The binder covers a patch of YigI, a bacterial medium/long-chain acyl-CoA thioesterase, where helices and loops meet a stretch of β-strand. Each effect on binding described here comes from calculations on modelled structures, with no experimental measurement.

Target sequence: MNPPQTLPPYAHLLGCTIERTPDGVPELILPFADDVIGRPGFLHGGAIAGLLEVAAIAMLAHGLEEEGGGRIKPVTVTVDFMRGGRDHTTRAAARIVRLGRRIANVEAIAWQDDRDRPIAAARMTYRISRPEPVLSE

Starting 64-residue minibinder: SKIKDLFYDGMPMKSLTEEEFKEFAKEYLKKGGTKRAALIKGYSFARSKNLDLEELEKIVDSVS

On the target, Tyr10, Leu13 and Leu14 offer greasy side chains near a helical stretch running from Gly45 to Glu53. Asp35, a loop containing Arg39 and His44, and the strand residues Pro74, Val77, Val79 and Phe81 complete the site. All mutations are in the binder, and each mutant is compared with its parent, the best design so far.

## Mutant 1

Lys14→Val/Ala37→Ser/Lys41→Gln leaves predicted binding essentially unchanged. In the parent, Lys41 hydrogen-bonds to the backbone of target Ile37 and rests on target His44, while the other mutated residues contribute little. Glutamine can also donate hydrogen bonds, but the mutant cannot be placed reliably, and the parent stays.

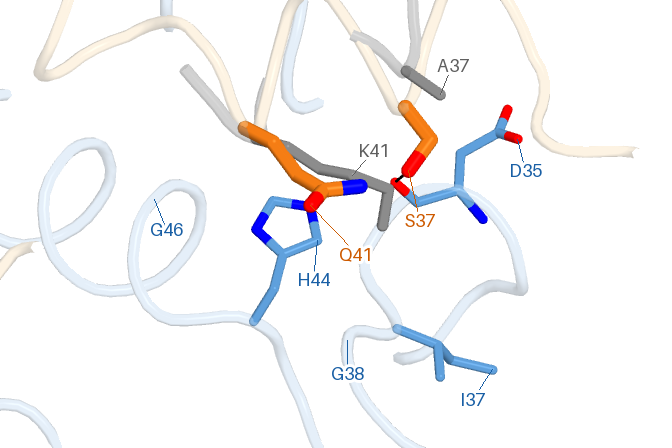
Lys41→Gln and Ala37→Ser near target Asp35, Ile37 and His44, with old side chains gray, new ones orange and target residues blue. Throughout, dashed lines are the polar contacts of just the one model drawn; the discussion ignores those that don't recur across predictions.

## Mutant 2

Asp5→Glu/Phe7→His/Arg36→Gln/Tyr43→Arg is predicted to destabilize the complex. Neutral glutamine cannot keep the salt bridge from Arg36 to target Asp35, and arginine brings charge to where Tyr43 lies against target Tyr10, Ala49 and Gly50. Either could matter, though the mutant's position is uncertain.

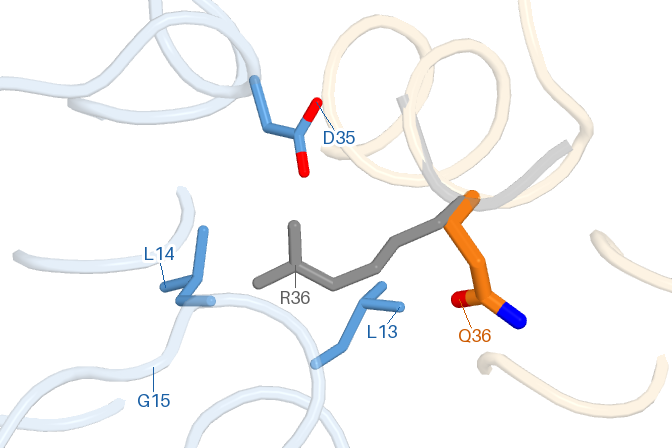
Arg36→Gln near target Leu13, Leu14 and Asp35, with the mutant laid onto the parent's pose.

## Mutant 3

With Phe7→Trp/Lys41→Phe/Leu53→Arg, the modelled interface deteriorates. Phenylalanine cannot reproduce the side-chain hydrogen bond of Lys41, and arginine replaces a leucine that sits on target Pro9 and Tyr10. These are only possible causes, as no dependable model emerges.

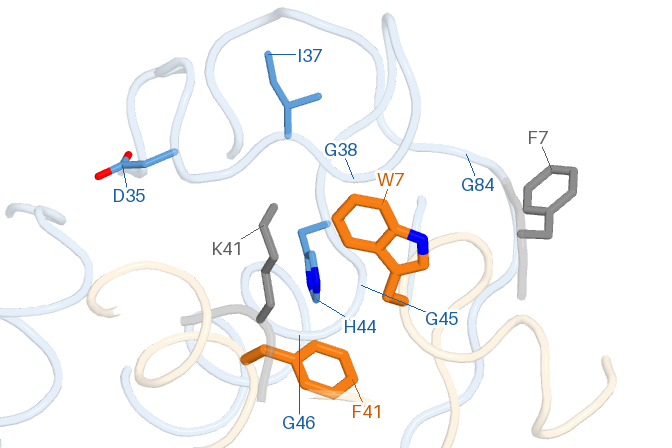
Lys41→Phe and Phe7→Trp with target Ile37, His44 and Gly84.

## Mutant 4

Asp5→Leu/Lys14→Arg/Tyr43→Phe makes no appreciable predicted difference, and the parent is kept. Phenylalanine retains the ring of Tyr43 but lacks the hydroxyl that bonds to target Glu53. That bond may be dispensable, although the mutant's contacts are unresolved.

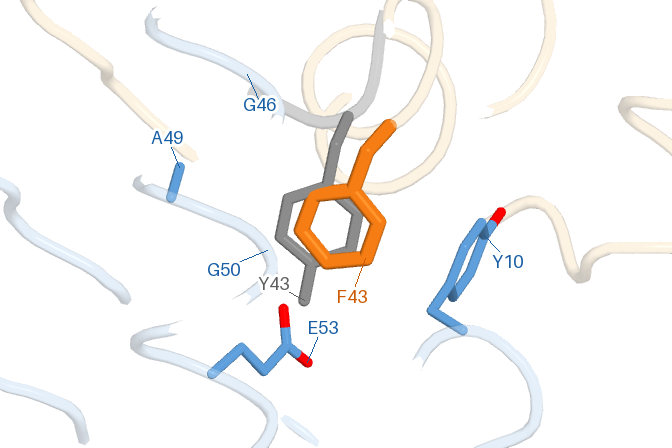
Tyr43→Phe beside target Tyr10, Ala49, Gly50 and Glu53.

## Mutant 5

Leu39→Arg/Arg47→Ile/Leu53→Tyr gives a predicted loss. Arg47 only grazes the target in this parent, whereas Leu39 meets target Leu13 and Leu53 meets target Pro9 and Tyr10. Larger, more polar residues may suit that greasy patch poorly, but the model is too uncertain to show it.

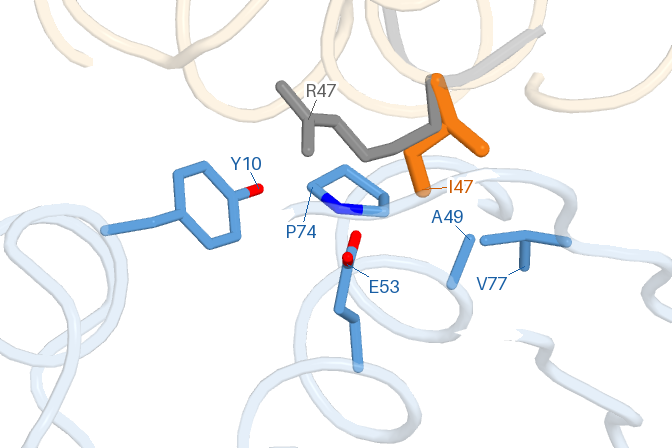
Arg47→Ile near target Glu53, Pro74 and Val77.

## Mutant 6

Met13→Phe/Tyr43→Asp/Leu53→Glu/Leu56→Glu is predicted to bind worse. Carboxylates replace the residues at 43 and 53, both of which touch target Tyr10. No reliable arrangement is found, but burying such charges is generally costly, and Asp43 could also be repelled by target Glu53.

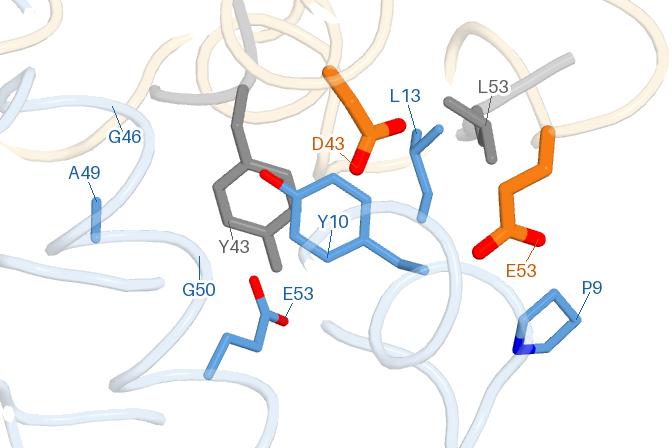
Tyr43→Asp and Leu53→Glu around target Pro9, Tyr10 and Glu53.

## Mutant 7

Leu6→Gln/Ile40→Thr/Tyr43→Ser/Ala46→Ser also brings a predicted loss. The parent's Ile40 nestles among target Leu13, Leu14, Asp35 and Ala47. Smaller, polar residues at 40 and 43 would probably cover less hydrophobic surface, though the mutant's placement is unclear.

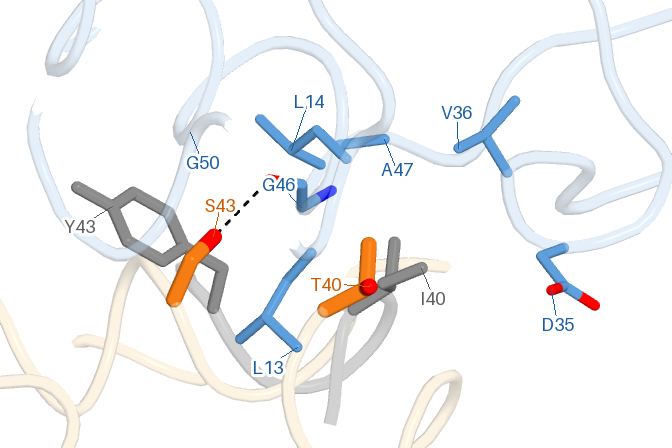
Ile40→Thr and Tyr43→Ser near target Leu13, Leu14, Ala47 and Gly50.

## Mutant 8

Phe7→Glu is predicted to stabilize the complex and becomes the parent. Phe7 lies against target Arg83 and Gly84, yet Glu7 has no lasting contact, so the local contacts do not explain the gain. In the new model, binder Arg47 forms a salt bridge with target Glu53, and binder Met11 reaches target Phe81.

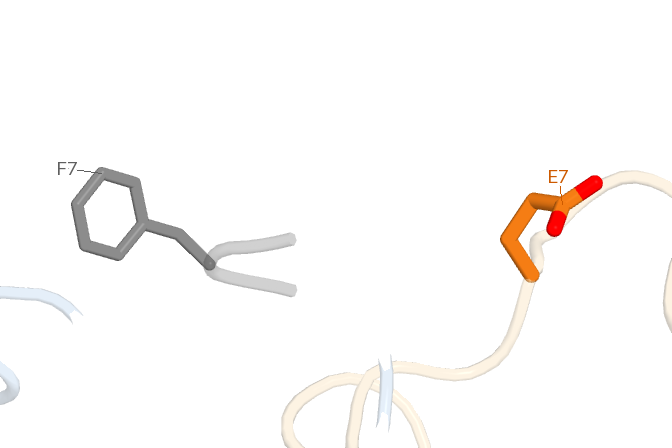
Phe7→Glu, with the old binder laid onto the new pose and no target residue close enough to draw.

## Mutant 9

For Asp9→Gln/Ala37→Tyr/Ile40→Met/Arg47→Ile, the predicted loss is large. Tyrosine adds bulk where Ala37 abuts target Asp35, methionine changes the shape of the closely surrounded Ile40, and isoleucine cannot pair with target Glu53 as Arg47 does. Without a trustworthy model, these effects cannot be separated.

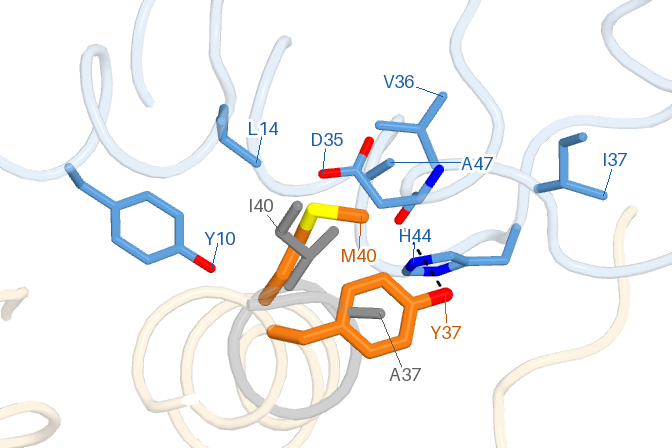
Ile40→Met and Ala37→Tyr near target Leu14, Asp35 and Val36.

## Mutant 10

Ala37→Asp/Leu39→His/Ile40→Met/Lys41→Phe is predicted to bind far worse. Its contacts are undetermined, but aspartate would sit beside target Asp35, a like charge, and the Lys41 side-chain hydrogen bond would go. Changes at 37 and 40 recur from the previous mutant, suggesting that this part of helix 3 is sensitive.

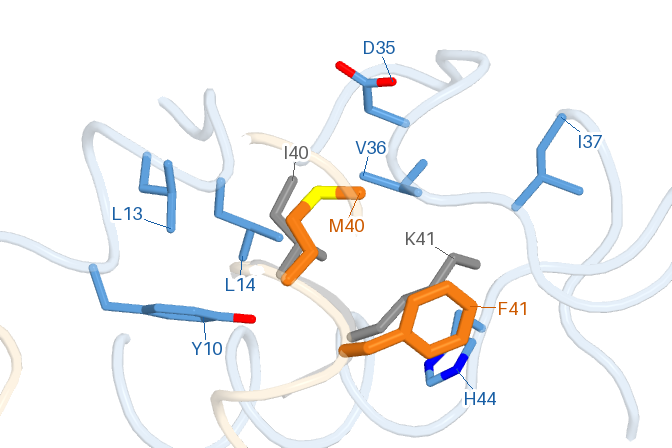
Ile40→Met and Lys41→Phe near target Leu14, Ile37 and His44, with the mutant laid onto the parent's pose.

## Mutant 11

The modelled interface deteriorates with Met11→Gln/Leu39→Val/Tyr43→Met/Leu53→Ser. Leu39 and Leu53 both touch target Leu13 in the parent, and Met11 touches target Phe81. Shorter or more polar replacements may give up this hydrophobic contact, though the mutant has no well-defined position.

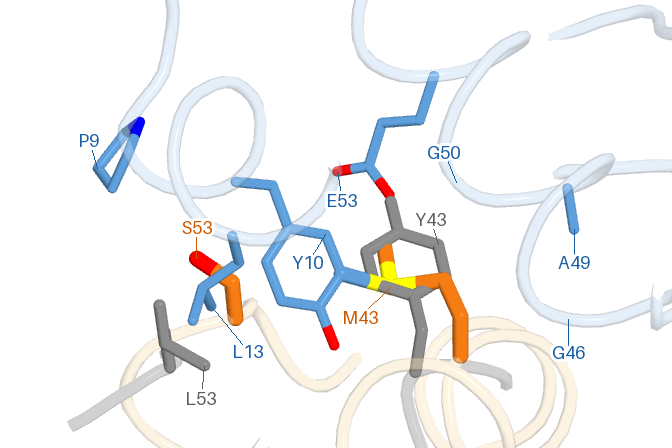
Tyr43→Met and Leu53→Ser near target Pro9, Tyr10 and Leu13.

## Mutant 12

Asp9→Asn/Gly10→Ile/Tyr43→Ile/Ser44→Met yields a predicted gain and is carried forward. Asp9 only brushes target His44, whereas Asn9 lies against it and hydrogen-bonds to the backbone of target Gly45. Ile43 fits against target Tyr10, Gly46 and Gly50, so an aromatic ring is not required there. Met44 reaches target Ala49 and Phe81, well beyond the light contact of serine, while binder Met11 leaves Phe81 and Ile10 makes no steady contact. The new hydrogen bond and hydrophobic packing plausibly both help, but no mutation is tested alone.

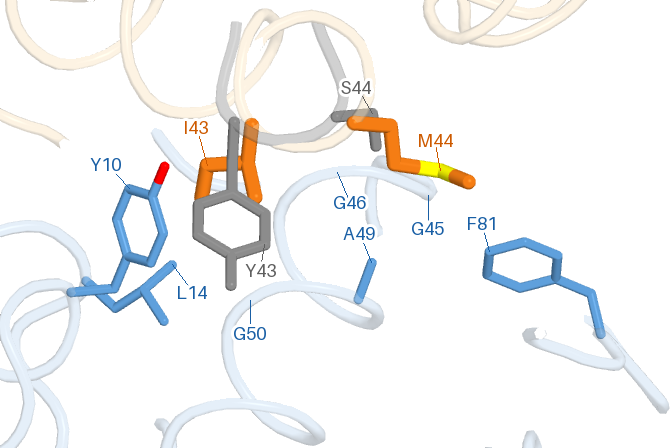
Tyr43→Ile and Ser44→Met with target Tyr10, Gly46, Ala49, Gly50 and Phe81.

## Mutant 13

Lys41→Arg is predicted to destabilize the complex. Arginine keeps lysine's contacts with target Ile37 and His44 and adds a hydrogen bond to the backbone of target Asp35. However, the binder loses backbone hydrogen bonds from Leu6 to target His44 and from Tyr8 to target Arg39. The bulkier group may disturb this neighbouring segment, outweighing the extra bond.

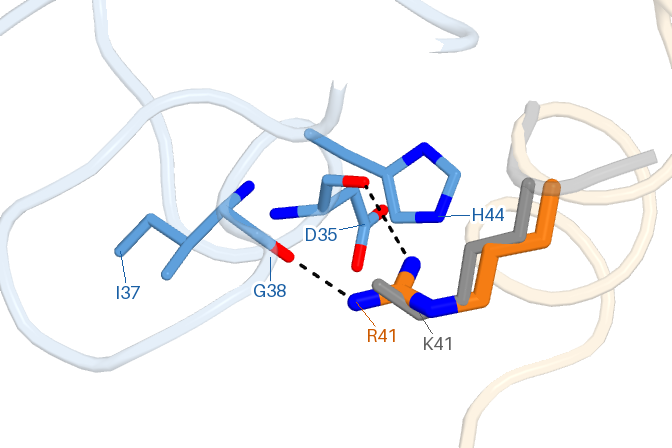
Lys41→Arg beside target Asp35, Ile37 and His44.

## Mutant 14

Arg36→Tyr/Ala37→Lys/Met44→Ser/Arg47→Ala causes a large predicted loss. The replacements cannot form the parent's salt bridges to target Asp35 and Glu53, and serine is probably too short to reach target Phe81. Lysine also adds bulk at 37. The mutant cannot be positioned with confidence, so the share of each is unknown.

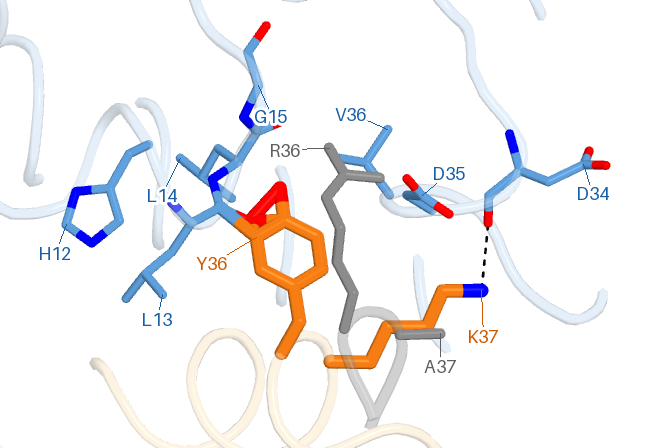
Arg36→Tyr and Ala37→Lys near target Leu13, Leu14 and Asp35.

## Mutant 15

With Lys14→Ala/Arg36→Lys/Arg47→Met, the modelled interface improves greatly, and this mutant becomes the parent. Lys36 keeps the salt bridge to target Asp35 and lies against target Leu13, giving up arginine's hydrogen bonds to the backbone of target Leu13 and Leu14. Met47 trades the salt bridge to target Glu53, and contact with target Pro74 and Val77, for packing against target Ala49 and Glu53. Position 14 has no steady contact before or after, and binder Ala37 loses touch with target Asp35.

The bridge to Glu53 is therefore dispensable here. A flexible, unbranched side chain may suit position 47, since isoleucine and alanine appear only in predicted losses, but the gain belongs to the mutations jointly.

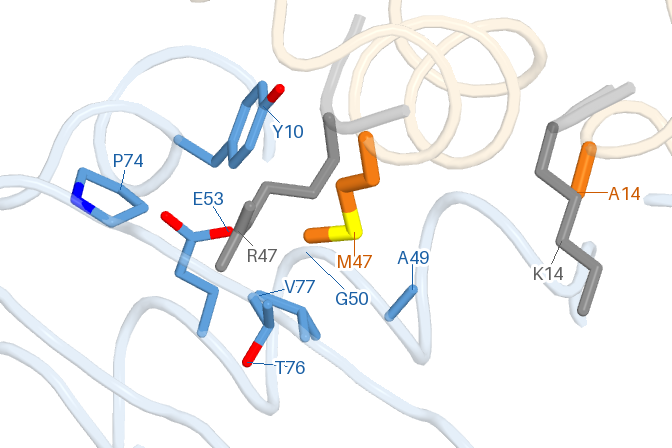
Arg47→Met and Lys14→Ala, with target Ala49, Glu53, Pro74 and Val77.

## Mutant 16

Tyr28→Phe is predicted to bind worse. Neither residue, in helix 2, keeps a contact with the target, so the interface offers no explanation. The missing hydroxyl may matter to the binder's own fold.

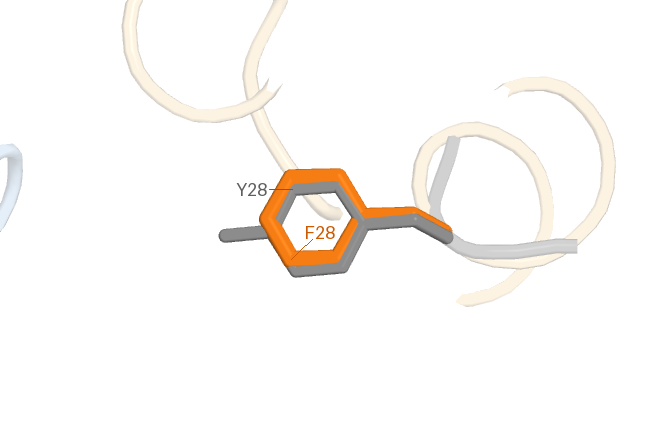
Tyr28→Phe, with no target residue close enough to draw.

## Mutant 17

Met11→Glu is predicted to destabilize the complex severely. Neither side chain holds a steady target contact. Binder Ile10 gains contact with target Phe81, but binder Tyr8 loses its backbone hydrogen bond with target Arg39 and its packing against target Pro40. The new charge may rearrange the binder's loop, pulling Tyr8 away.

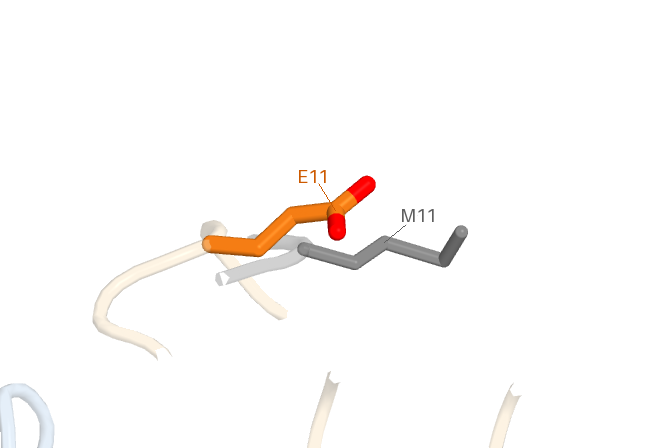
Met11→Glu, with the old binder laid onto the new pose and no target residue close enough to draw.

## What the target wants

Mutant 15 is the best design overall, with a confidently modelled interface and far better predicted binding than the start. It carries Phe7→Glu/Asp9→Asn/Gly10→Ile/Lys14→Ala/Arg36→Lys/Tyr43→Ile/Ser44→Met/Arg47→Met.

Final sequence: SKIKDLEYNIMPMASLTEEEFKEFAKEYLKKGGTKKAALIKGIMFAMSKNLDLEELEKIVDSVS

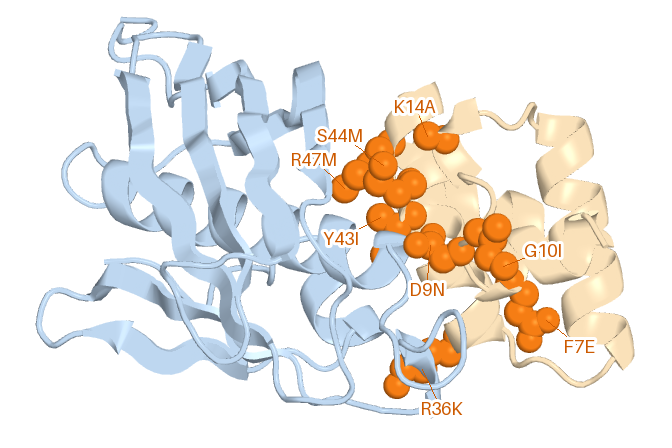
The final complex, with the target pale blue, the binder pale orange and side chains that differ from the start as orange spheres.

The predictions favor a hydrophobic face on helix 3, supported by helix 4. Binder Leu39, Ile40 and Leu53 cover the target's Tyr10, Leu13 and Leu14 patch, and Ile43 lies over target Gly46 and Gly50. Flexible methionines at 44 and 47 meet target Ala49, with Met44 extending to target Val79 and Phe81.

Polar contacts flank this face. The favored binder has a positive charge at 36 for target Asp35, lysine rather than arginine at 41 for the backbone of target Ile37, and asparagine at 9 for the backbone of target Gly45. Its Leu6 and Tyr8 use their backbones to bond with target His44 and Arg39, and both single mutants that lose the Tyr8 bond are predicted to bind worse.

Away from direct contact, the predictions favor glutamate over phenylalanine at binder position 7, methionine over glutamate at 11, and tyrosine over phenylalanine at 28. More tentatively, because the evidence comes from combined mutations, they argue against polar or charged residues at 39, 40, 43 and 53, methionine at 40, and bulk or charge at 37.